User: The target is a BFN domain-containing protein from unclassified Candidatus Peregrinibacteria.

Target sequence: MAKKFIKISILALAEEQKVRDPAIILIDKKANRILPISIGETEAKAIAEVMQKIKFDRPTPHRLMDNIIKKFGGKIEKVIINKIETNTFYSIIFVKVRGSEKPIQIDARPSDAITLALQAKATVFVDSKIMDALAQDNPFQIGAKIKFTKKEINYMAALLKIAREKEEGTDI

Starting binder: DEDDEDEDDEDEEIFIELVKQLIKIVEKSPSTLQAAILLAGLFEFIVRYFPSFAEEFLKIIAKIEDKKGLKIYFSEDFFN

This is the structural model for those sequences.
């Protein structure tokens, strides 16, 4: 089967302040599937700063990386989260350089690749095998309905309860 | 929020109550990561089906973050 890459969006970034075990929450909007990726505290802070559009007097490391790429005539084309080994996600940054037919491929941690993609407004993809193995369905799914009946409201509440019980069951 | 459609007021009230109940259930989750995943999923649902309530949802979540020790940043790309 040919390789397939799923377009994803950054849905949220979450940090537990006491445990400091942050995760970036990615979503395939078309299939409504959610992929959480654990990242480090420093990486989470960088992503949060970009998501919040915080401005600094001096370039951040990720801003500097983008500046260097641009000075060499490059543009970040896309990012692909392409494999997982031993609970570690890998990604590739694709840089299109003026005068070159093939983009330059740069190995990167997903956190750095996502940070750069956010800054450059470049698309992030995930290998379909990763999405199929590790993504979870969003439990809040209803068709194109705008208004809800009481039965539908109760169904959504039941789905949330089931999601909570699954987590308690994984404590085993 | 500046909308004054009378026929929507009861539907809005029912929806806001549903969101508050769902947030209370998520707030009682034993895992902070699972709570964050559920809140993110709920955020996508609200933005997709009830975009006018997205700002109210964010205000509710901001008040809960301090109580649960959770910080969550939702993507602005979903606010349209």
């Amino acid at each position: 089967m040919a390789k397939k890459f799923i377009k994803i969006s950054i849905l949220a970034l979450a940090e537990e302040q006491k445990v400091r075990d942050p995760a970036i929450i990615l979503i395939d909007k078309k299939a409504n599937r959610i992929l959480p990726i654990s990242i480090g505290e420093t990486e989470a802070k960088a992503i949060a700063e970009v998501m919040q559009k915080i401005k600094f007097d001096r370039p951040t490391p990720h801003r500097l990386m983008d500046n260097i790429i641009k000075k060499f005539g490059g543009k970040i084309e896309k990012v692909i989260i392409n494999k997982i080994e031993t609970n570690t996600f890998y990604s590739i940054i694709f840089v299109k350089v003026r005068g070159s037919e093939k983009p330059i491929q740069i190995d990167a941690r997903p956190s750095d690749a996502i940070t750069l993609a956010l800054q450059a407004k470049a698309t992030v993809f995930v290998d379909s095998k990763i999405m199929d193995a590790l993504a979870q369905d969003n439990p809040f799914q209803i068709g194109a309905k705008i208004k809800f009946t009481k039965k539908e409201i109760n169904y959504m509440a039941a789905l949330l309860k089931i999601a909570r019980e699954k987590e308690e069951g994984t404590d085993i | 929020d500046e909308d004054d459609e009378d026929e929507d007021d009861e539907d809005e009230e029912i929806f806001i109550e549903l969101v508050k109940q769902l947030i209370k259930i998520v707030e009682k989750s034993p895992s902070t990561l699972q709570a964050a995943i559920l809140l993110a999923g709920l955020f996508e649902f609200i933005v997709r089906y009830f975009p006018s309530f997205a700002e109210e949802f964010l205000k509710i979540i901001a008040k809960i973050e301090d109580k649960k020790g959770l910080k969550i940043y939702f993507s602005e790309d979903f606010f349209n």

Advisor: Every structure and every judgment of binding here comes from computed predictions, not from measurement.

User: What happens when the binder takes S29R, F50L and Y73L?

Advisor: The variant ranks level with the start, which stays the baseline. Arg29, at a previously idle loop position, forms a salt bridge with the target's Glu152. Leu73 keeps tyrosine's backbone hydrogen bond to the target's Leu13 but trades packing there for Met51. Leu50 hardly reaches the target, and the pose shifts without net benefit.

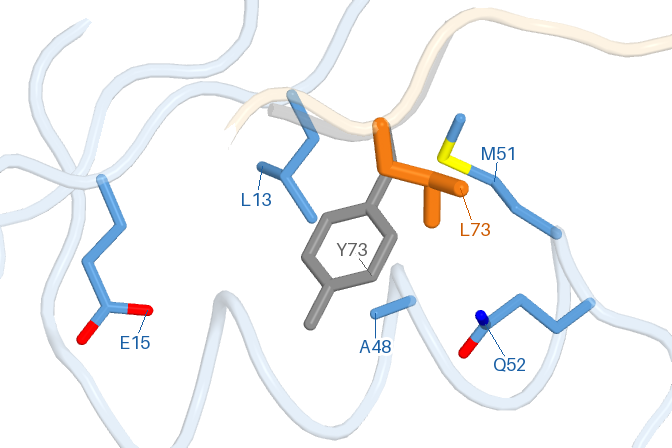
Y73L beside target Leu13, Ala48, Met51 and Gln52, with the old side chain gray, the new one orange and target residues blue. Only one of the repeated predictions is pictured each time, with dashes for its possible hydrogen bonds; the text follows the consensus of the predictions, so the two can differ.

User: What about S31T, T32G and S75G?

Advisor: These are predicted to be harmless, and the baseline stands. Both glycines give up side-chain contacts, but as the pose shifts, Gly32 bonds to the target's Glu16 through its backbone and Gly75 keeps the backbone bond to Leu11. Thr31 only brushes Glu16. The old side chains at 32 and 75 seem dispensable.

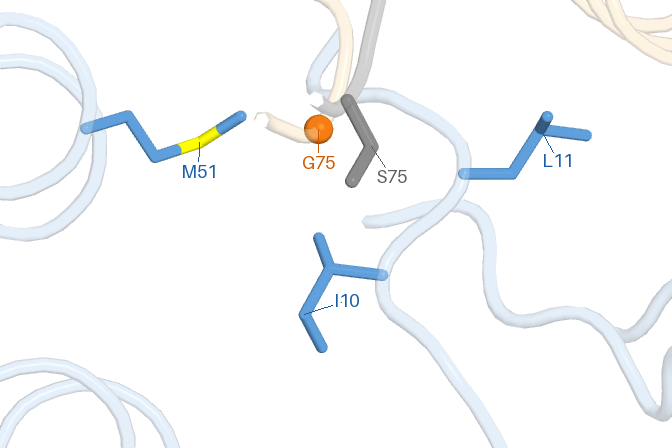
S75G near target Ile10, Leu11 and Met51.

User: How do A36I, E44K and F50R fare?

Advisor: They rank far worse and are dropped. Binder Glu44 lay against the target's Leu11 and Ile27, Ala36 grazed Ala14 and Ile25, and Phe50 had no lasting contact. The variant cannot be placed reliably, so its contacts offer no explanation. Crowding at 36 or added positive charge could be responsible.

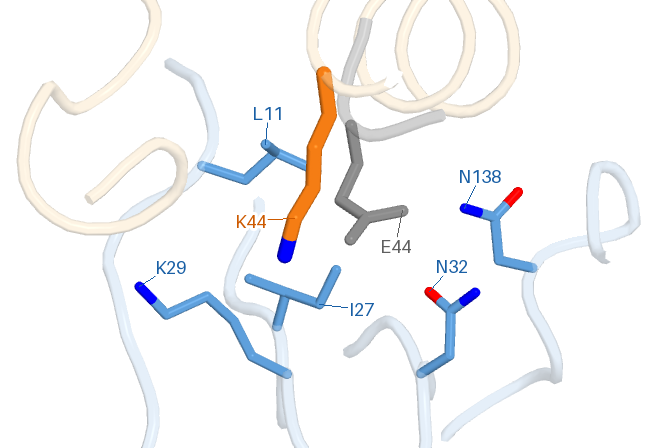
E44K, laid onto the baseline's pose, near target Leu11, Ile27, Lys29 and Asn32.

User: And E13M, E44F and Y49N?

Advisor: This variant ranks better and becomes the baseline. In a shifted pose, Phe44 retains the target's Leu11 and Ile27 and adds Lys29 and Asn32. An aromatic ring plausibly suits that hydrophobic patch better than a carboxylate, though it shares the credit with the other mutations. Asn49 still touches the target's Ile142 but loses tyrosine's hydrogen bond to its backbone. Met13 makes no consistent contact.

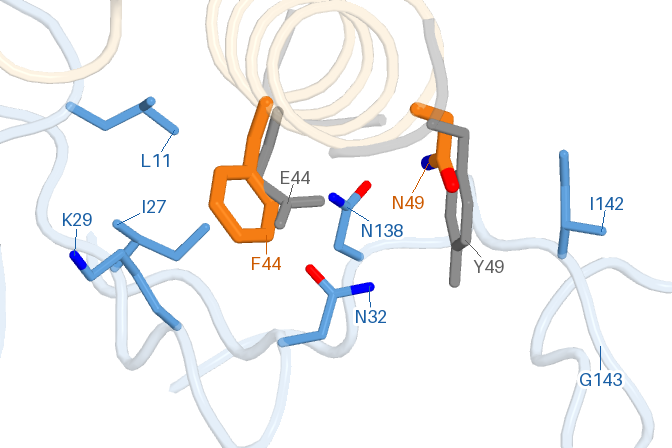
E44F and Y49N with target Leu11, Ile27, Lys29, Asn32 and Ile142.

User: What do L18M, T32W and S75Y do?

Advisor: The ranking holds steady, so they are not kept. Trp32 replaces threonine's hydrogen bond to the target's Glu16 with packing across Ala14, Glu15, Glu16 and Asp21. Tyr75 keeps serine's backbone bond to Leu11 and reaches Met51 and Leu118, while Met18 just skims Phe148. However, binder Tyr73 loses its packing, which may cancel the gains.

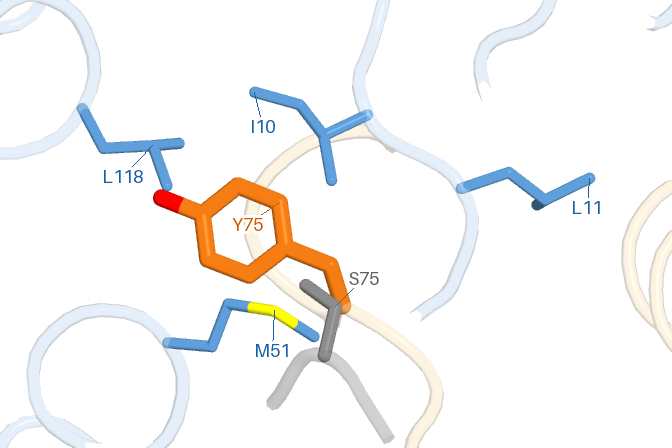
S75Y among target Ile10, Leu11, Met51 and Leu118.

User: What comes of D11R, G69S and L70A?

Advisor: They are predicted to be harmful, leaving the baseline in place. Binder Gly69 made a backbone hydrogen bond with the target's Gln17, and serine loses it. Glycine may permit a backbone shape that helps the adjoining strand line up. Ala70 rests against the target's Glu16, which leucine only grazed, and position 11 remains out of contact.

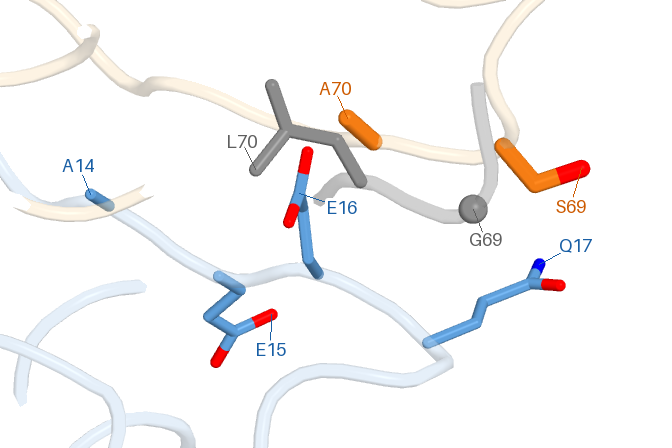
G69S and L70A alongside target Glu15, Glu16 and Gln17.

User: How about E17L, K20L and L42A?

Advisor: The variant ranks higher and takes over as the baseline. The charged Glu17 and Lys20 on the binder's first helix had no stable contacts. Now Leu17 meets the target's Phe148 and Ile153, and Leu20 meets Phe148 and Met156, so a nonpolar face probably suits this surface. Ala42 stays against the target's Phe140, which binder Leu18 and Leu22 now also reach, perhaps because alanine leaves more room.

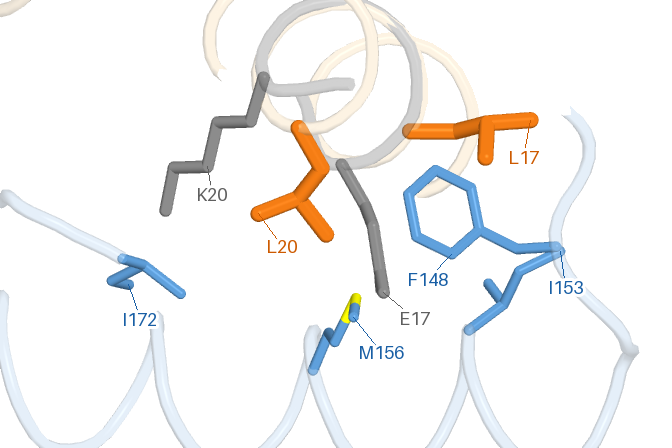
K20L and E17L, with the old binder laid onto the new pose, near target Phe148, Ile153 and Met156.

User: What follows from L20F, L38Q and F45Y?

Advisor: Together they are predicted to be harmless, and the baseline is unchanged. Phe20 loses leucine's contacts with the target's Phe148 and Met156, and Gln38 largely withdraws from Pro139 and Phe140. Tyr45 preserves the ring's packing on Phe140 and Ile142. Apparently neither leucine is essential by itself.

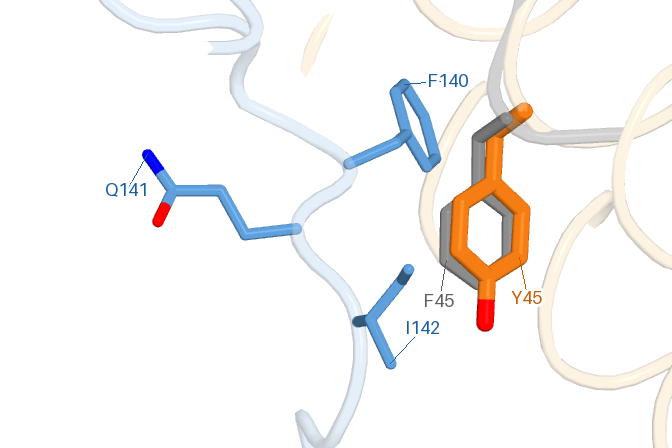
F45Y beside target Phe140, Gln141 and Ile142.

User: And L17Q, L33M and A42D?

Advisor: That combination ranks lower and is discarded. Met33 improves on leucine's faint touch, packing against the target's Ala14 and Ala23. Gln17 still meets Phe148 and Ile153, and Asp42 still meets Phe140, but both bring polar groups to hydrophobic partners, a likely cost. Binder Ile37 and Phe43 also lose packing.

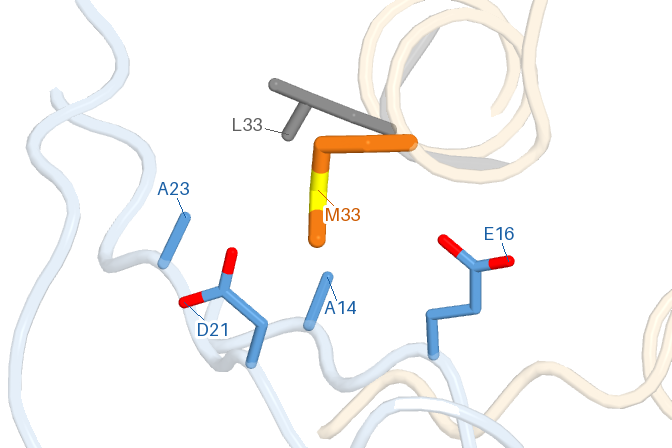
L33M near target Ala14, Glu16, Asp21 and Ala23.

User: What is the effect of D1G, A36S and F44A?

Advisor: The variant ranks worse, so the baseline stays. Ala44 keeps only the target's Leu11, giving up the ring's contacts with Ile27, Lys29 and Asn32. Position 1 remains away from the target, and Ser36 grazes Ala14 and Ile25 just as alanine did. Losing the ring is the likeliest cause.

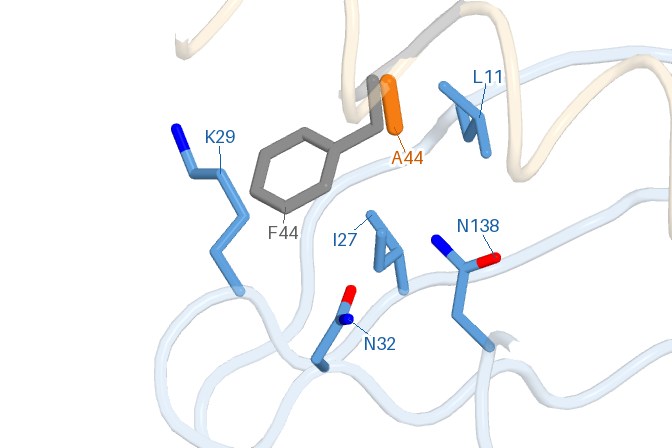
F44A with target Leu11, Ile27, Lys29 and Asn32.

User: How do L22Y, G41F and K71Y turn out?

Advisor: They are predicted to be harmful and are not adopted. Phe41 spreads over the target's Arg33, Ile34 and the loop from Gln136 to Phe140, but glycine's backbone hydrogen bond to Asn138 disappears. A close approach may matter more here than broad contact. Tyr71 keeps the backbone bond to the target's Glu15 but loses lysine's packing on Gln17, while Tyr22 stays on Phe140.

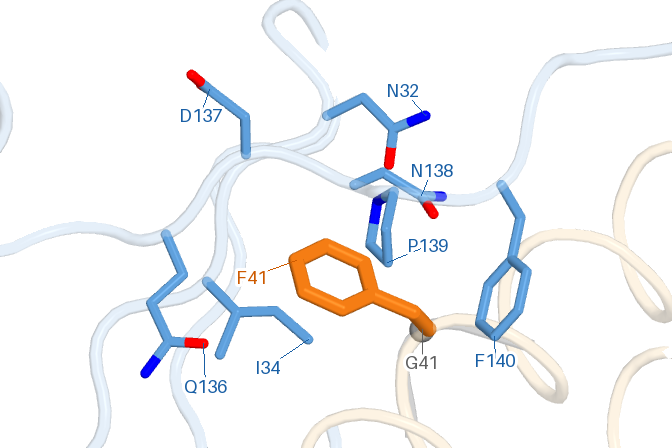
G41F against target Ile34, Gln136, Asn138, Pro139 and Phe140.

User: What about I37V, L38A and Y73L?

Advisor: These rank better and form the new baseline. Val37 keeps the target's Ile34, Pro36 and Pro139 but releases Gln136, and Ala38 mostly lets go of Pro139 and Phe140. Binder Gln21 and Ile25 now reach Phe140, suggesting that smaller side chains let the first helix settle closer. Leu73 again trades packing on the target's Leu13 for Met51. It appeared earlier in a neutral variant, so its own contribution is uncertain.

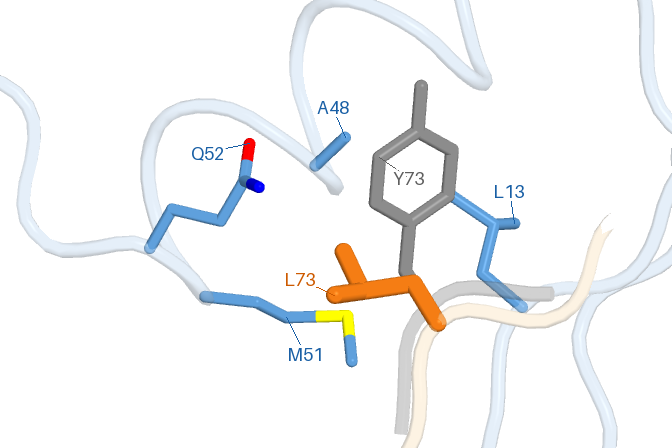
Y73L with target Leu13, Ala48, Met51 and Gln52.

User: What happens with L22E, A38R and K71L?

Advisor: The variant ranks far lower, and the baseline holds. Glu22 puts a charge where leucine met the target's Phe140, and Arg38 puts another against Pro139, which alanine scarcely touched. Both seem poor matches for this nonpolar loop, and binder Gln21 and Ile25 lose contacts with it. Leu71 keeps the backbone bond to the target's Glu15 but loses Gln17.

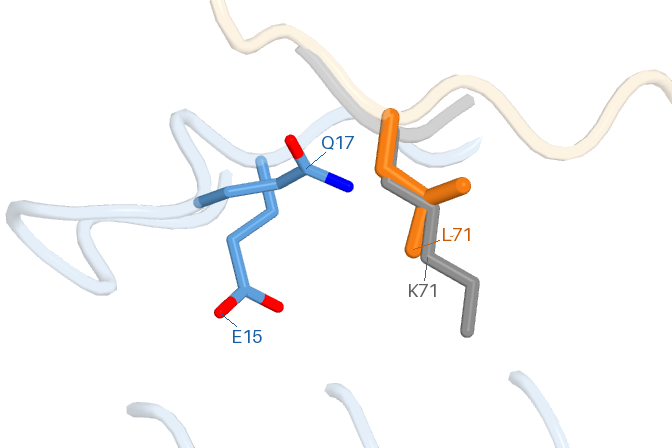
K71L beside target Glu15 and Gln17.

User: And L18I, T32R and A40M?

Advisor: They are predicted to be very harmful and are left behind. Ile18 stays on the target's Phe140, and Arg32 adds a salt bridge to threonine's contact with Glu16. Met40 adds Ala12 to alanine's Leu11 and Ile25, but binder Phe74 loses Ala12 and Phe78 loses Ile27. Methionine may crowd the site, though no variant isolates it.

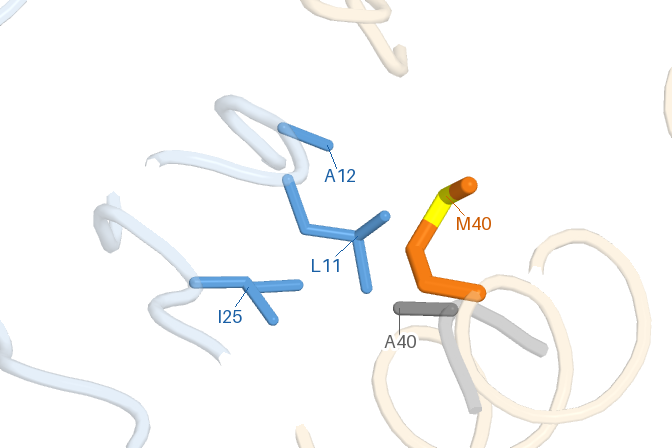
A40M against target Leu11, Ala12 and Ile25.

User: How do L18F, A38L and L70T compare?

Advisor: They rank below the baseline and are not kept. Phe18 meets the target's Phe140 as leucine did, Leu38 regains Pro139 and Phe140, and Thr70 turns a glancing contact into a hydrogen bond with Glu15's backbone. Yet binder Ile25 loses the target's Pro139 and Ile72 loses Ala14. The added bulk may displace more useful packing.

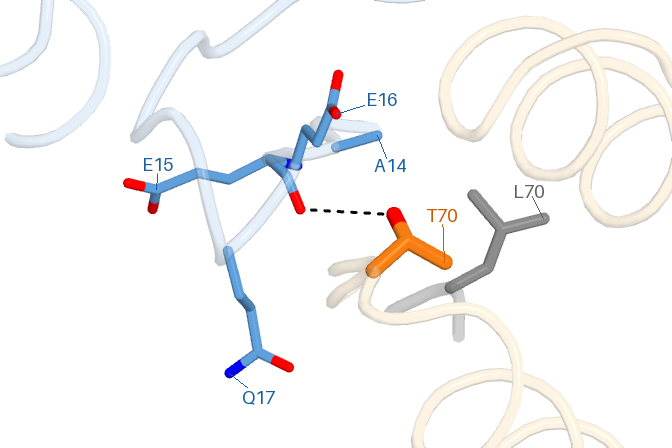
L70T near target Ala14, Glu15, Glu16 and Gln17.

User: Which design is best overall?

Advisor: The one carrying E13M, E17L, K20L, I37V, L38A, L42A, E44F, Y49N and Y73L. It ranks far better than the start, and its interface is predicted with confidence.

Final binder: DEDDEDEDDEDEMIFILLVLQLIKIVEKSPSTLQAAVALAGAFFFIVRNFPSFAEEFLKIIAKIEDKKGLKILFSEDFFN

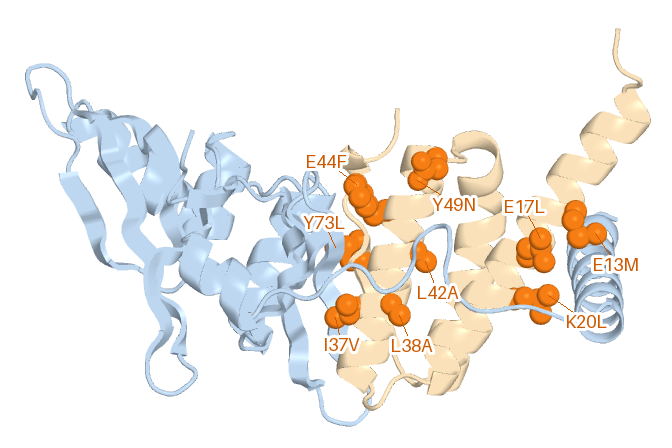
The final complex, with the target pale blue, the binder pale orange and side chains that differ from the start as orange spheres.

User: What does this target want from a binder?

Advisor: Since the mutations came in groups, advice on single positions is inference. The predictions favor a nonpolar first helix, with binder positions 16, 17 and 20 facing the target's Phe148, Ile153 and Met156, and positions 18, 22 and 25 gathered around Phe140.

On the binder's second helix, they favor an aromatic ring at 44 against the target's Leu11 and Ile27, and another at 45 against Phe140 and Ile142. Nearby side chains are best kept small: Val37, Ala38, Ala40, Ala42 and Gly41, whose backbone bonds to the target's Asn138.

They also favor preserving the backbone pairing of binder Gly69, Lys71, Leu73 and Ser75 with the target's Gln17, Glu15, Leu13 and Leu11. Positions 32 and 75 accept both tiny and bulky residues.

The main things to avoid are charges beside the target's Pro139 and Phe140, bulk at binder positions 40 and 41, and replacing Gly69 or Lys71. Extra contacts alone, even salt bridges, do not ensure better predicted binding.